Target, DUF2845 domain-containing protein: MNRRVSALLLCLSLDALHAEASSTYRCNSRLVSLDATTAEVRSKCGEPASSSMAGYKEIIDEYGYRQEVPVEEWVYGPNHGMLHFLRFEGSRLRQIDSQRGN

Starting minibinder: DIKEFLKSLGFEEVKDEDGDPVLIRKLKDKNGNELVLAFKIDKNGTIVFEVAYIKNGEIERMKAFILDDPRKRPPTEEDIKKAIKEALEFFKSQ

Computed backbone of the complex, before any changes:
């Protein structure tokens, strides 16, 4: 398994080298990946510092029907100086946006 | 082929810890700040786009998201170009 690296870990601090391959957020001793449910994230990471409704999005479900799903944004942190904004669409984690809180 | 398209745009292929391909491109501005772009393709064909903005040797912002279309189609070359363009516009606004 040559040159196994997360894309961003090579360009980041040692702490970033311990992150799992792309699309994860570490809270306590647990990892949350993209596509996790709101229930899974809450169970692993506890209640967010804040949450808000960011609107609705139309999706096509597995049966081909249009569905309107809520879009939520949860904020965790600061953790090691970083705030983590988790965007959920239809109760599934679709984006993690991490930025300095200072 | 998405991997070959990304290589044509200057991305380099590496493997992650699970053996999945990752396509990486690093850019610098005139002040030495860095933008790192990465597309990870998992074993199911899901593409995740990662963007890191690095200033003074530290991560100032990092985003990771599934590169999806709500209509449940694989990302196209246009979806890829749009994601890259948005990341570059973000970098220029910093």
């Amino acid at each position: 398994m040559n040159r196994r690296v997360s894309a961003l870990l090579l360009c980041l601090s040692l702490d970033a080298l311990h992150a799992e391959a792309s699309s994860t957020y570490r809270c306590n001793s647990r990892l949350v990946s993209l596509d996790a449910t709101t229930a899974e994230v809450r169970s692993k990471c506890g209640e967010p510092a804040s949450s808000s409704m960011a609107g609705y999005k139309e999706i096509i479900d597995e049966y081909g029907y249009r569905q309107e799903v809520p879009v939520e944004e949860w904020v965790y942190g600061p953790n090691h100086g970083m705030l983590h904004f988790l965007r959920f669409e239809g109760s599934r984690l679709r984006q993690i946006d991490s930025q300095r809180g200072n | 082929d998405i991997k070959e398209f990304l290589k044509s745009l200057g991305f380099e292929e590496v493997k992650d810890e699970d053996g999945d391909p990752v396509l990486i491109r690093k850019l610098k501005d005139k002040n030495g700040n860095e933008l790192v772009l990465a597309f990870k393709i998992d074993k199911n064909g899901t593409i995740v786009f990662e963007v890191a903005y690095i200033k003074n040797g530290e991560i100032e912002r990092m985003k990771a998201f599934i590169l999806d279309d709500p209509r449940k189609r694989p990302p196209t070359e246009e979806d890829i170009k749009k994601a890259i363009k948005e990341a570059l516009e973000f970098f220029k606004s910093q």

Every structure and binding outcome here comes from a prediction, and none has been measured.

Problem: In the starting binder, D16 grazes target R4 and V5, I24 rests against target A7, and A64 pairs backbones with target I96. How does combining D16N, I24Y and A64Y change binding?

Solution: It leaves predicted binding about as is, so the starting design remains the current lead. In a shifted pose, Y64 keeps the pairing, packs against target E20, S23, T24, L34 and I96, and hydrogen-bonds to the backbone of target T24 and Y25. Binder N16 and Y24 make no lasting contact, and binder E50 trades target S22 for A21, so gains and losses may cancel.

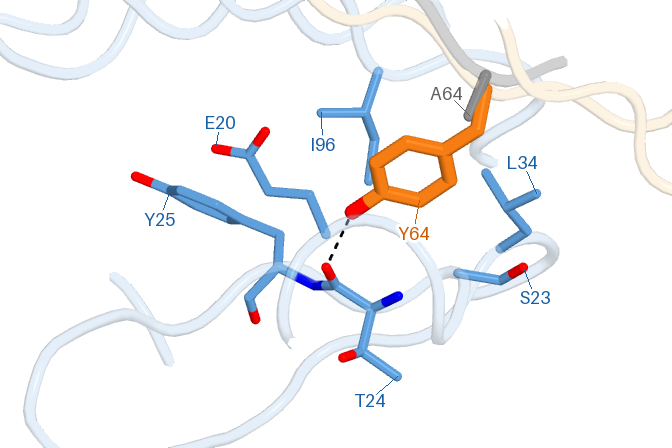
A64Y, with the old side chain gray, the new one orange, and target E20, S23, T24, Y25, L34 and I96 blue. Each close-up shows one of several predicted models, with close polar atoms joined by dashes; a bond that most other predictions lack is treated as absent in the text.

Problem: Binder K15 forms backbone hydrogen bonds with target R3, R4 and V5. Weaker or stronger: the binder with K15Y?

Solution: Neither, by prediction. Y15 still pairs with target R3 and V5, while binder A64 gains contact with target S23 and binder E50 loses its hydrogen bond to target S22. Backbone pairing probably depends little on this side chain.

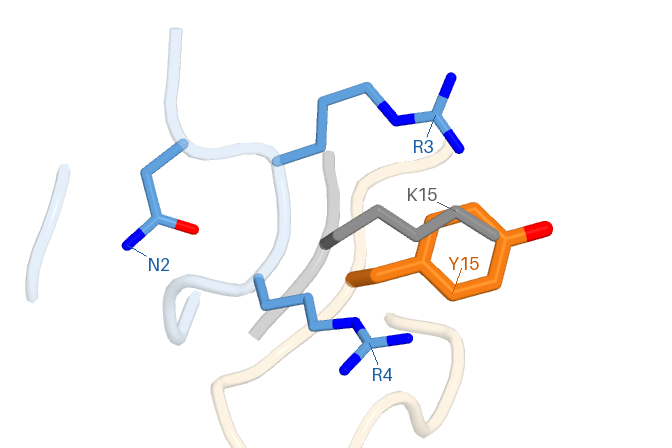
K15Y beside target N2, R3 and R4.

Problem: Binder E17 brushes target R4 and V5, V36 packs against target L8 and C11, and R61 forms a salt bridge with target D97 while touching Q99. What happens to binding with E17W, V36L and R61Q?

Solution: Predicted binding deteriorates, and the mutant cannot be placed reliably on the target. Removing the charge that pairs with target D97 is a plausible cause, but the substitutions are not separated here.

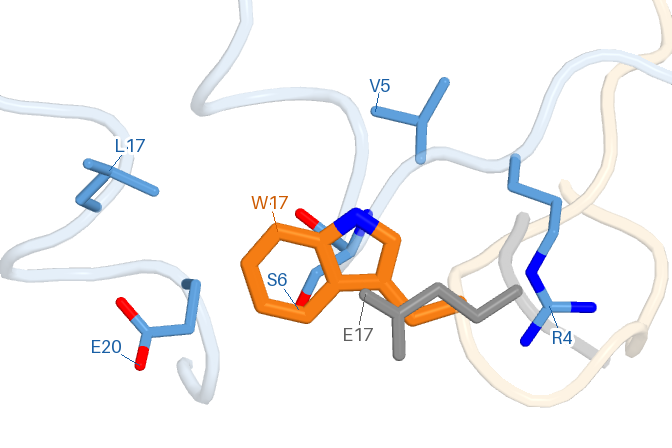
E17W with target R4, V5, S6, L17 and E20.

Problem: Binder I66, on the fifth strand, lies against target L34 and R94. How does I66E change binding?

Solution: It erodes predicted binding severely, leaving no trustworthy pose. Although an arginine is nearby, this spot probably needs a nonpolar side chain, since burying a carboxylate against leucine is costly.

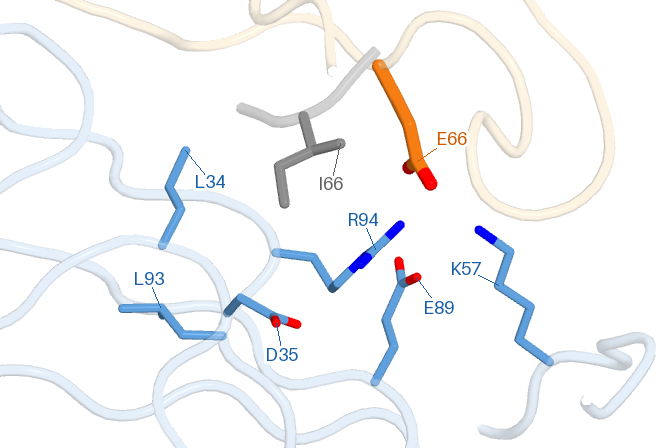
I66E, laid onto the earlier design's pose, among target L34, D35, K57, E89, L93 and R94.

Problem: Binder K15 pairs with the backbone of target R3 to V5, E17 skims target R4 and V5, and A52 touches target L8. Weaker or stronger: the binder with K15Y, E17I and A52F?

Solution: Weaker in the prediction, with its placement uncertain. K15Y alone is neutral, which points toward E17I, A52F or the combination. Phenylalanine may be too bulky for the alanine's space.

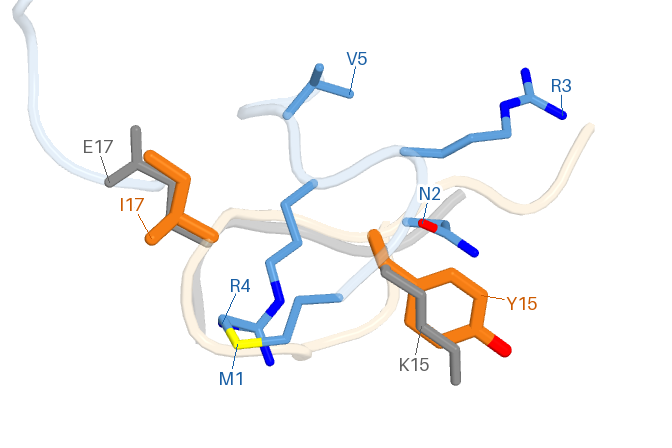
K15Y and E17I, laid onto the earlier design's pose, beside target M1 through V5.

Problem: Binder I54, on the fourth strand, only just reaches target C11 and L12. What happens to binding when the binder carries I54V?

Solution: Binding is expected to stay level. The pose moves, bringing V54 against target S13 and binder I59 against target A16. Trimming such a marginal side chain seems to cost little.

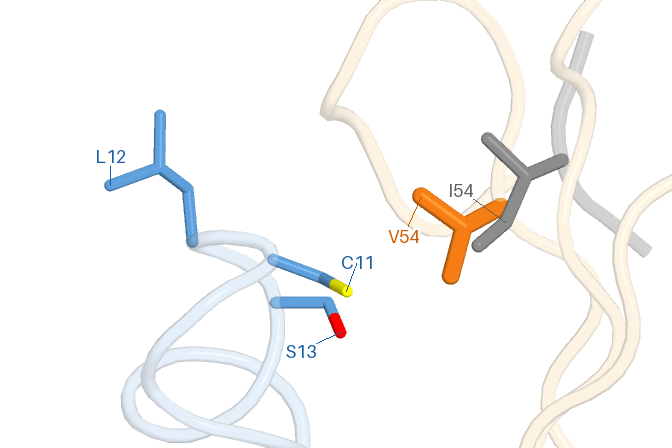
I54V near target C11, L12 and S13.

Problem: Binder K15 pairs with target R3 to V5, E50 hydrogen-bonds to target S22 and the S23 backbone, and I54 grazes target C11 and L12. How do K15I, E50Q and I54L together change binding?

Solution: They leave modelled binding much as it is. In an altered pose, I15 has no stable contact, Q50 bonds to the backbone of target A21 and S22, and L54 meets target E20. The pairing at binder position 15 may be dispensable, or the new contacts may compensate.

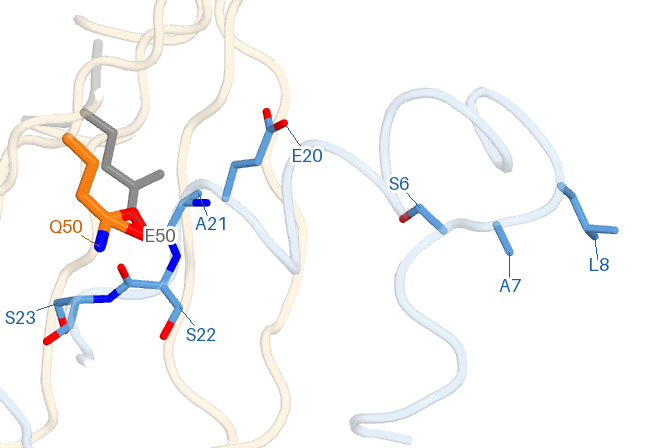
E50Q with target S6 to L8 and E20 to S23.

Problem: Binder R61, on the fifth strand, makes a salt bridge with target D97 and leans on Q99. Weaker or stronger: the binder with R61N?

Solution: Weaker, as computed, and no dependable pose emerges. Asparagine lacks arginine's reach and charge. Together with the mutant containing R61Q, this suggests that the salt bridge matters.

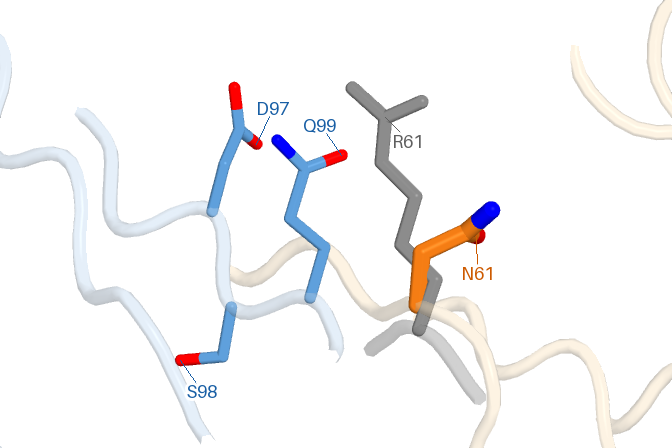
R61N beside target D97, S98 and Q99.

Problem: Binder K63 packs against target D97. In the following loop, P70 brushes target I59 and I60, and K72 brushes target E62. What happens to binding with K63L, P70D and K72G?

Solution: Predicted binding improves greatly, and this mutant becomes the current lead. The pose shifts and L63 covers target Q95 as well as D97. D70 grazes target K57 and E58, G72 has no lasting contact, and binder E50 loses its hydrogen bond to target S22. Leucine may pack better across the target strand, though this mutant alone cannot assign the credit.

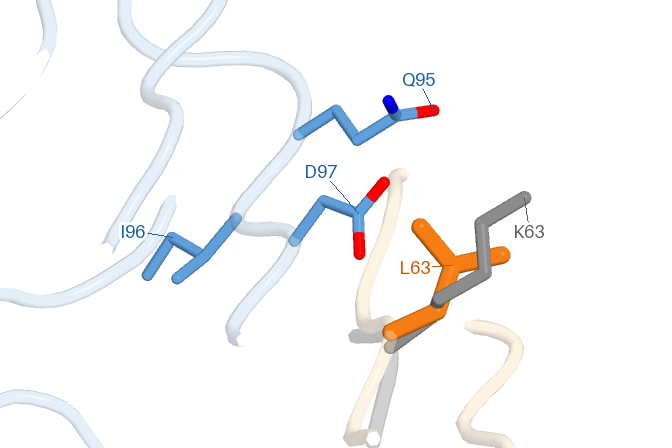
K63L beside target Q95, I96 and D97.

Problem: Binder I59 hydrogen-bonds through its backbone to target R100. How does I59V change binding?

Solution: It leaves predicted binding as is, and the current lead stands. V59 keeps the bond despite a change in pose, probably because that bond does not involve its side chain.

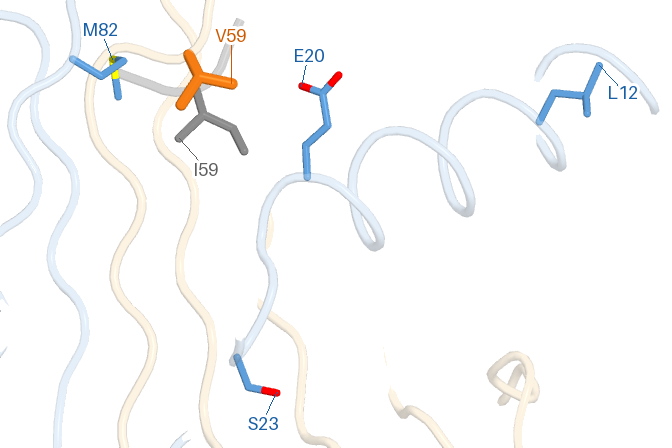
I59V with target L12, E20, S23 and M82.

Problem: In the current lead, D42 and A52 have no stable target contact, while F65 rests on target Q95. Weaker or stronger: the binder with D42E, A52N and F65Q?

Solution: Far weaker by prediction, with no reliable placement. Losing the aromatic ring against target Q95 could be responsible, as could a polar residue at position 52 disturbing the binder's fold. The effects cannot be separated.

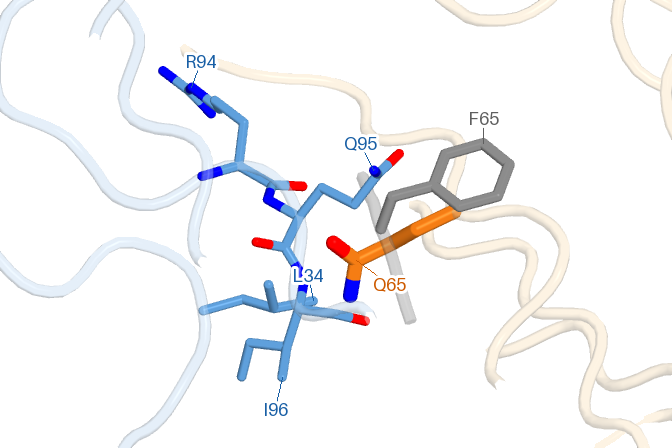
F65Q, laid onto the earlier design's pose, near target L34, R94, Q95 and I96.

Problem: Binder D42, on the third strand, makes no persistent contact with the target. What happens to binding with D42L?

Solution: Computed binding improves, making this the current lead. The pose changes, but L42 also lacks a steady partner on the target, so the contacts do not explain the gain.

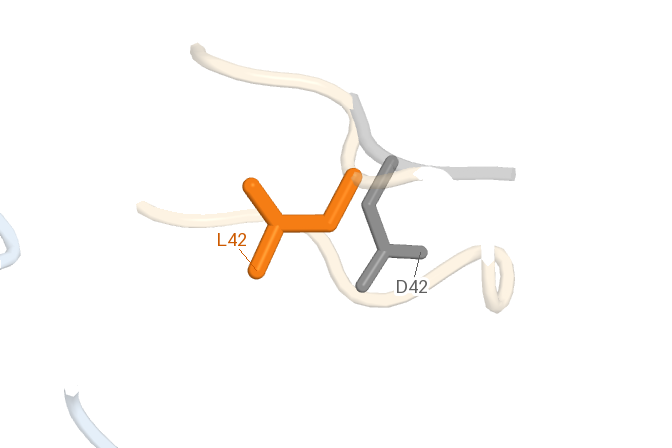
D42L, with the old binder laid onto the new pose and no target residue close enough to draw.

Problem: Binder L63 lies across target Q95 and D97. How does the reversal L63K change binding?

Solution: It erodes predicted binding, so leucine stays. K63 touches the same residues in a shifted pose, and binder M62 gains contact with target A21. Lysine forms no salt bridge with target D97, so its charge may be partly buried without compensation. This supports a role for K63L in the earlier gain.

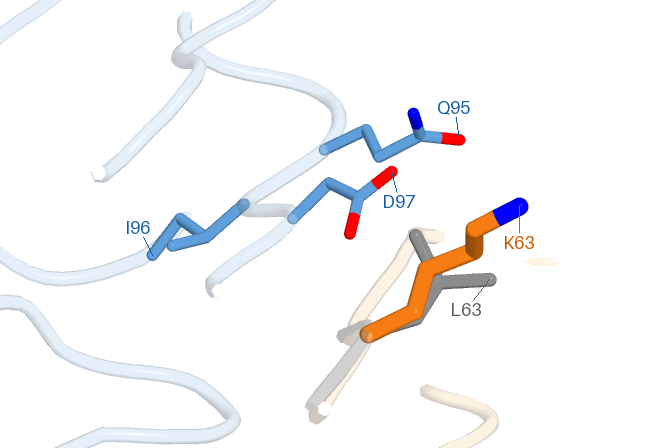
L63K beside target Q95, I96 and D97.

Problem: In the current lead, loop residue D70 lightly touches target I59 and I60. Weaker or stronger: the binder with D70F?

Solution: Neither, as modelled, and D70 is retained. The pose moves, yet F70 only skims the same isoleucines. This position seems too peripheral for a large nonpolar ring to help.

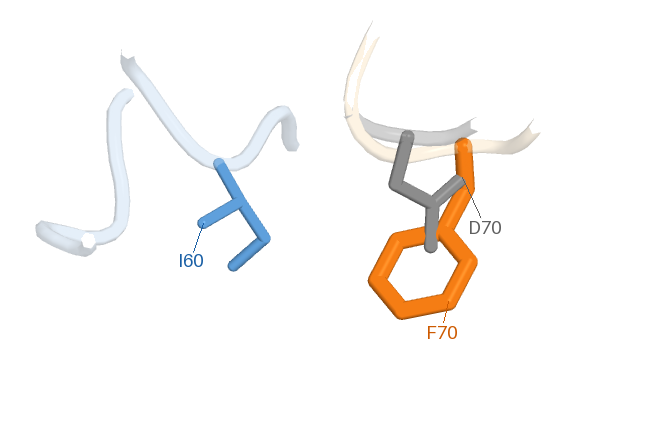
D70F near target I60.

Problem: Binder V36 grazes target S13, E60 pairs backbones with target R100, and A64 pairs with target I96 while touching S22. What happens to binding with V36F, E60Q and A64I?

Solution: Predicted binding stays level, and none is carried forward. Both backbone pairings survive a shift in pose, F36 meets target L10, and I64 meets target L34. Binder E12 gains a salt bridge with target R3, and binder E58 and I59 pack against target R100 and C11, respectively. The preserved pairing may matter more than these additions.

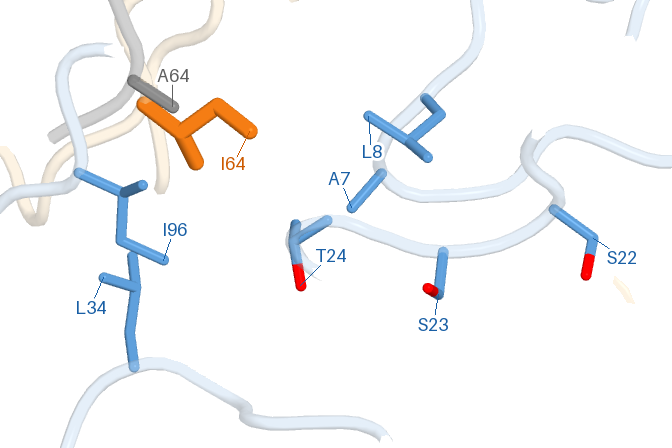
A64I among target A7, L8, S22, S23, T24, L34 and I96.

Problem: Binder R71, in the loop after the fifth strand, rests against target I60. How does R71Y change binding?

Solution: It boosts predicted binding, and the mutant becomes the current lead. In the new pose, Y71 packs against target E58 and I60 and pairs backbones with that isoleucine, which binder R73 now also touches. Binder D68 gains a salt bridge with target K57, though it nears the like charge of target E89. Tyrosine probably helps seat the loop along this target strand.

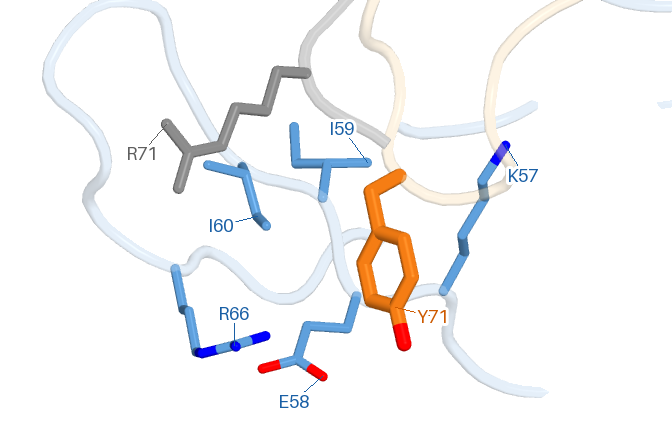
R71Y, with the old binder laid onto the new pose, beside target K57 to I60 and R66.

Problem: In the current lead, K15 has no lasting contact with the target. Weaker or stronger: the binder with K15L?

Solution: Neither, by prediction, so lysine remains. L15 finds no stable partner either, consistent with this position's earlier tolerance of tyrosine and isoleucine.

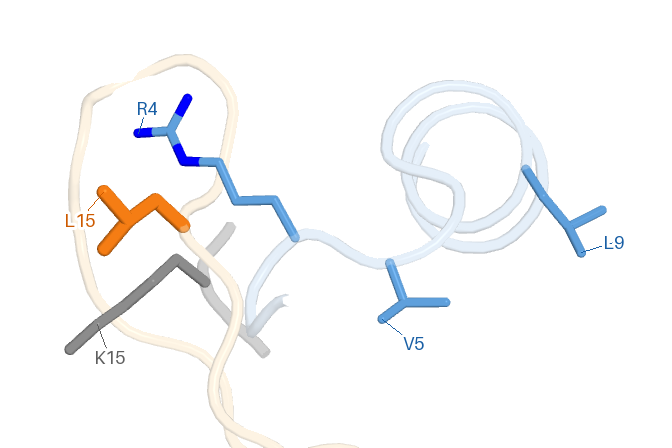
K15L with target R4, V5 and L9.

Problem: Binder L63 packs against target Q95 and D97. What happens to binding when the binder carries L63H?

Solution: Modelled binding deteriorates. H63 touches and hydrogen-bonds to target D97 but loses Q95, while the shifted pose brings binder I66 to target D35 and binder Y71 to target I59. As with lysine, a more polar side chain seems a poor replacement for leucine's nonpolar surface, even when it adds a hydrogen bond.

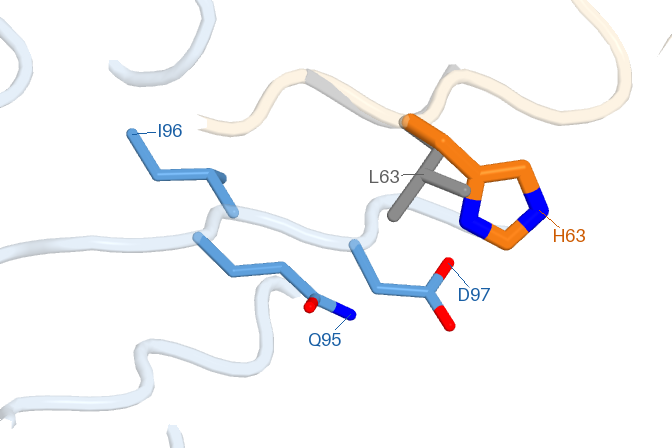
L63H beside target Q95, I96 and D97.

Problem: Binder Y71 lies against target E58 and I60 and pairs backbones with the latter. How does Y71F change binding?

Solution: It erodes predicted binding, so tyrosine stays. F71 keeps the same contacts, which therefore do not explain the loss. The hydroxyl appears to matter, perhaps because it suits the polar surroundings of target E58.

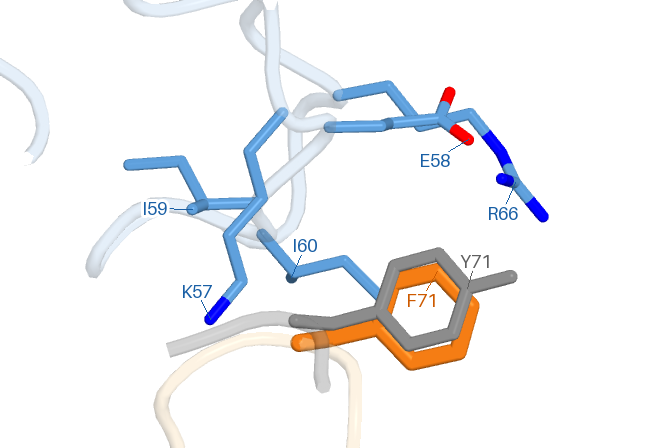
Y71F beside target K57 to I60 and R66.

The best design overall carries D42L, K63L, P70D, R71Y and K72G. It has a confidently modelled interface and is predicted to bind far better than the start.

Its sequence: DIKEFLKSLGFEEVKDEDGDPVLIRKLKDKNGNELVLAFKILKNGTIVFEVAYIKNGEIERMLAFILDDDYGRPPTEEDIKKAIKEALEFFKSQ

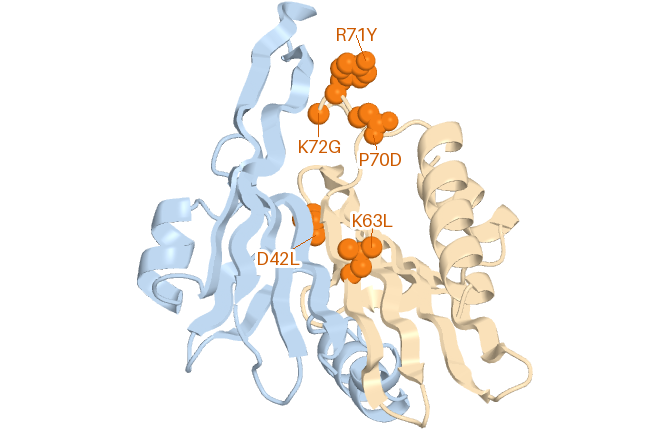
The whole final complex, with the target pale blue, the binder pale orange, and side chains that differ from the start as orange spheres.

The predictions favor a binder whose fifth strand pairs with target R94 to R100 through the backbones of binder E60, M62, A64 and I66. Along that strand, they favor a long, positive side chain at 61 for target D97, leucine at 63 over target Q95 and D97, and nonpolar isoleucine at 66 against target L34 and R94. Phenylalanine at 65 also looks worth keeping, though the evidence comes only from a combined mutant.

Around this core, the model places binder V48 against target L34 and binder E50 against target S22, with salt bridges from binder E58 to target R100 and from binder D68 to target K57 and R94. At binder position 71, facing target E58 and I60, tyrosine is favored over both arginine and phenylalanine. Leucine is favored over aspartate at 42 for reasons the contacts do not reveal, while binder positions 15, 54, 59 and 70 tolerate the single substitutions tried. The predictions argue against a negative charge at 66, a shorter neutral residue at 61, and lysine or histidine at 63.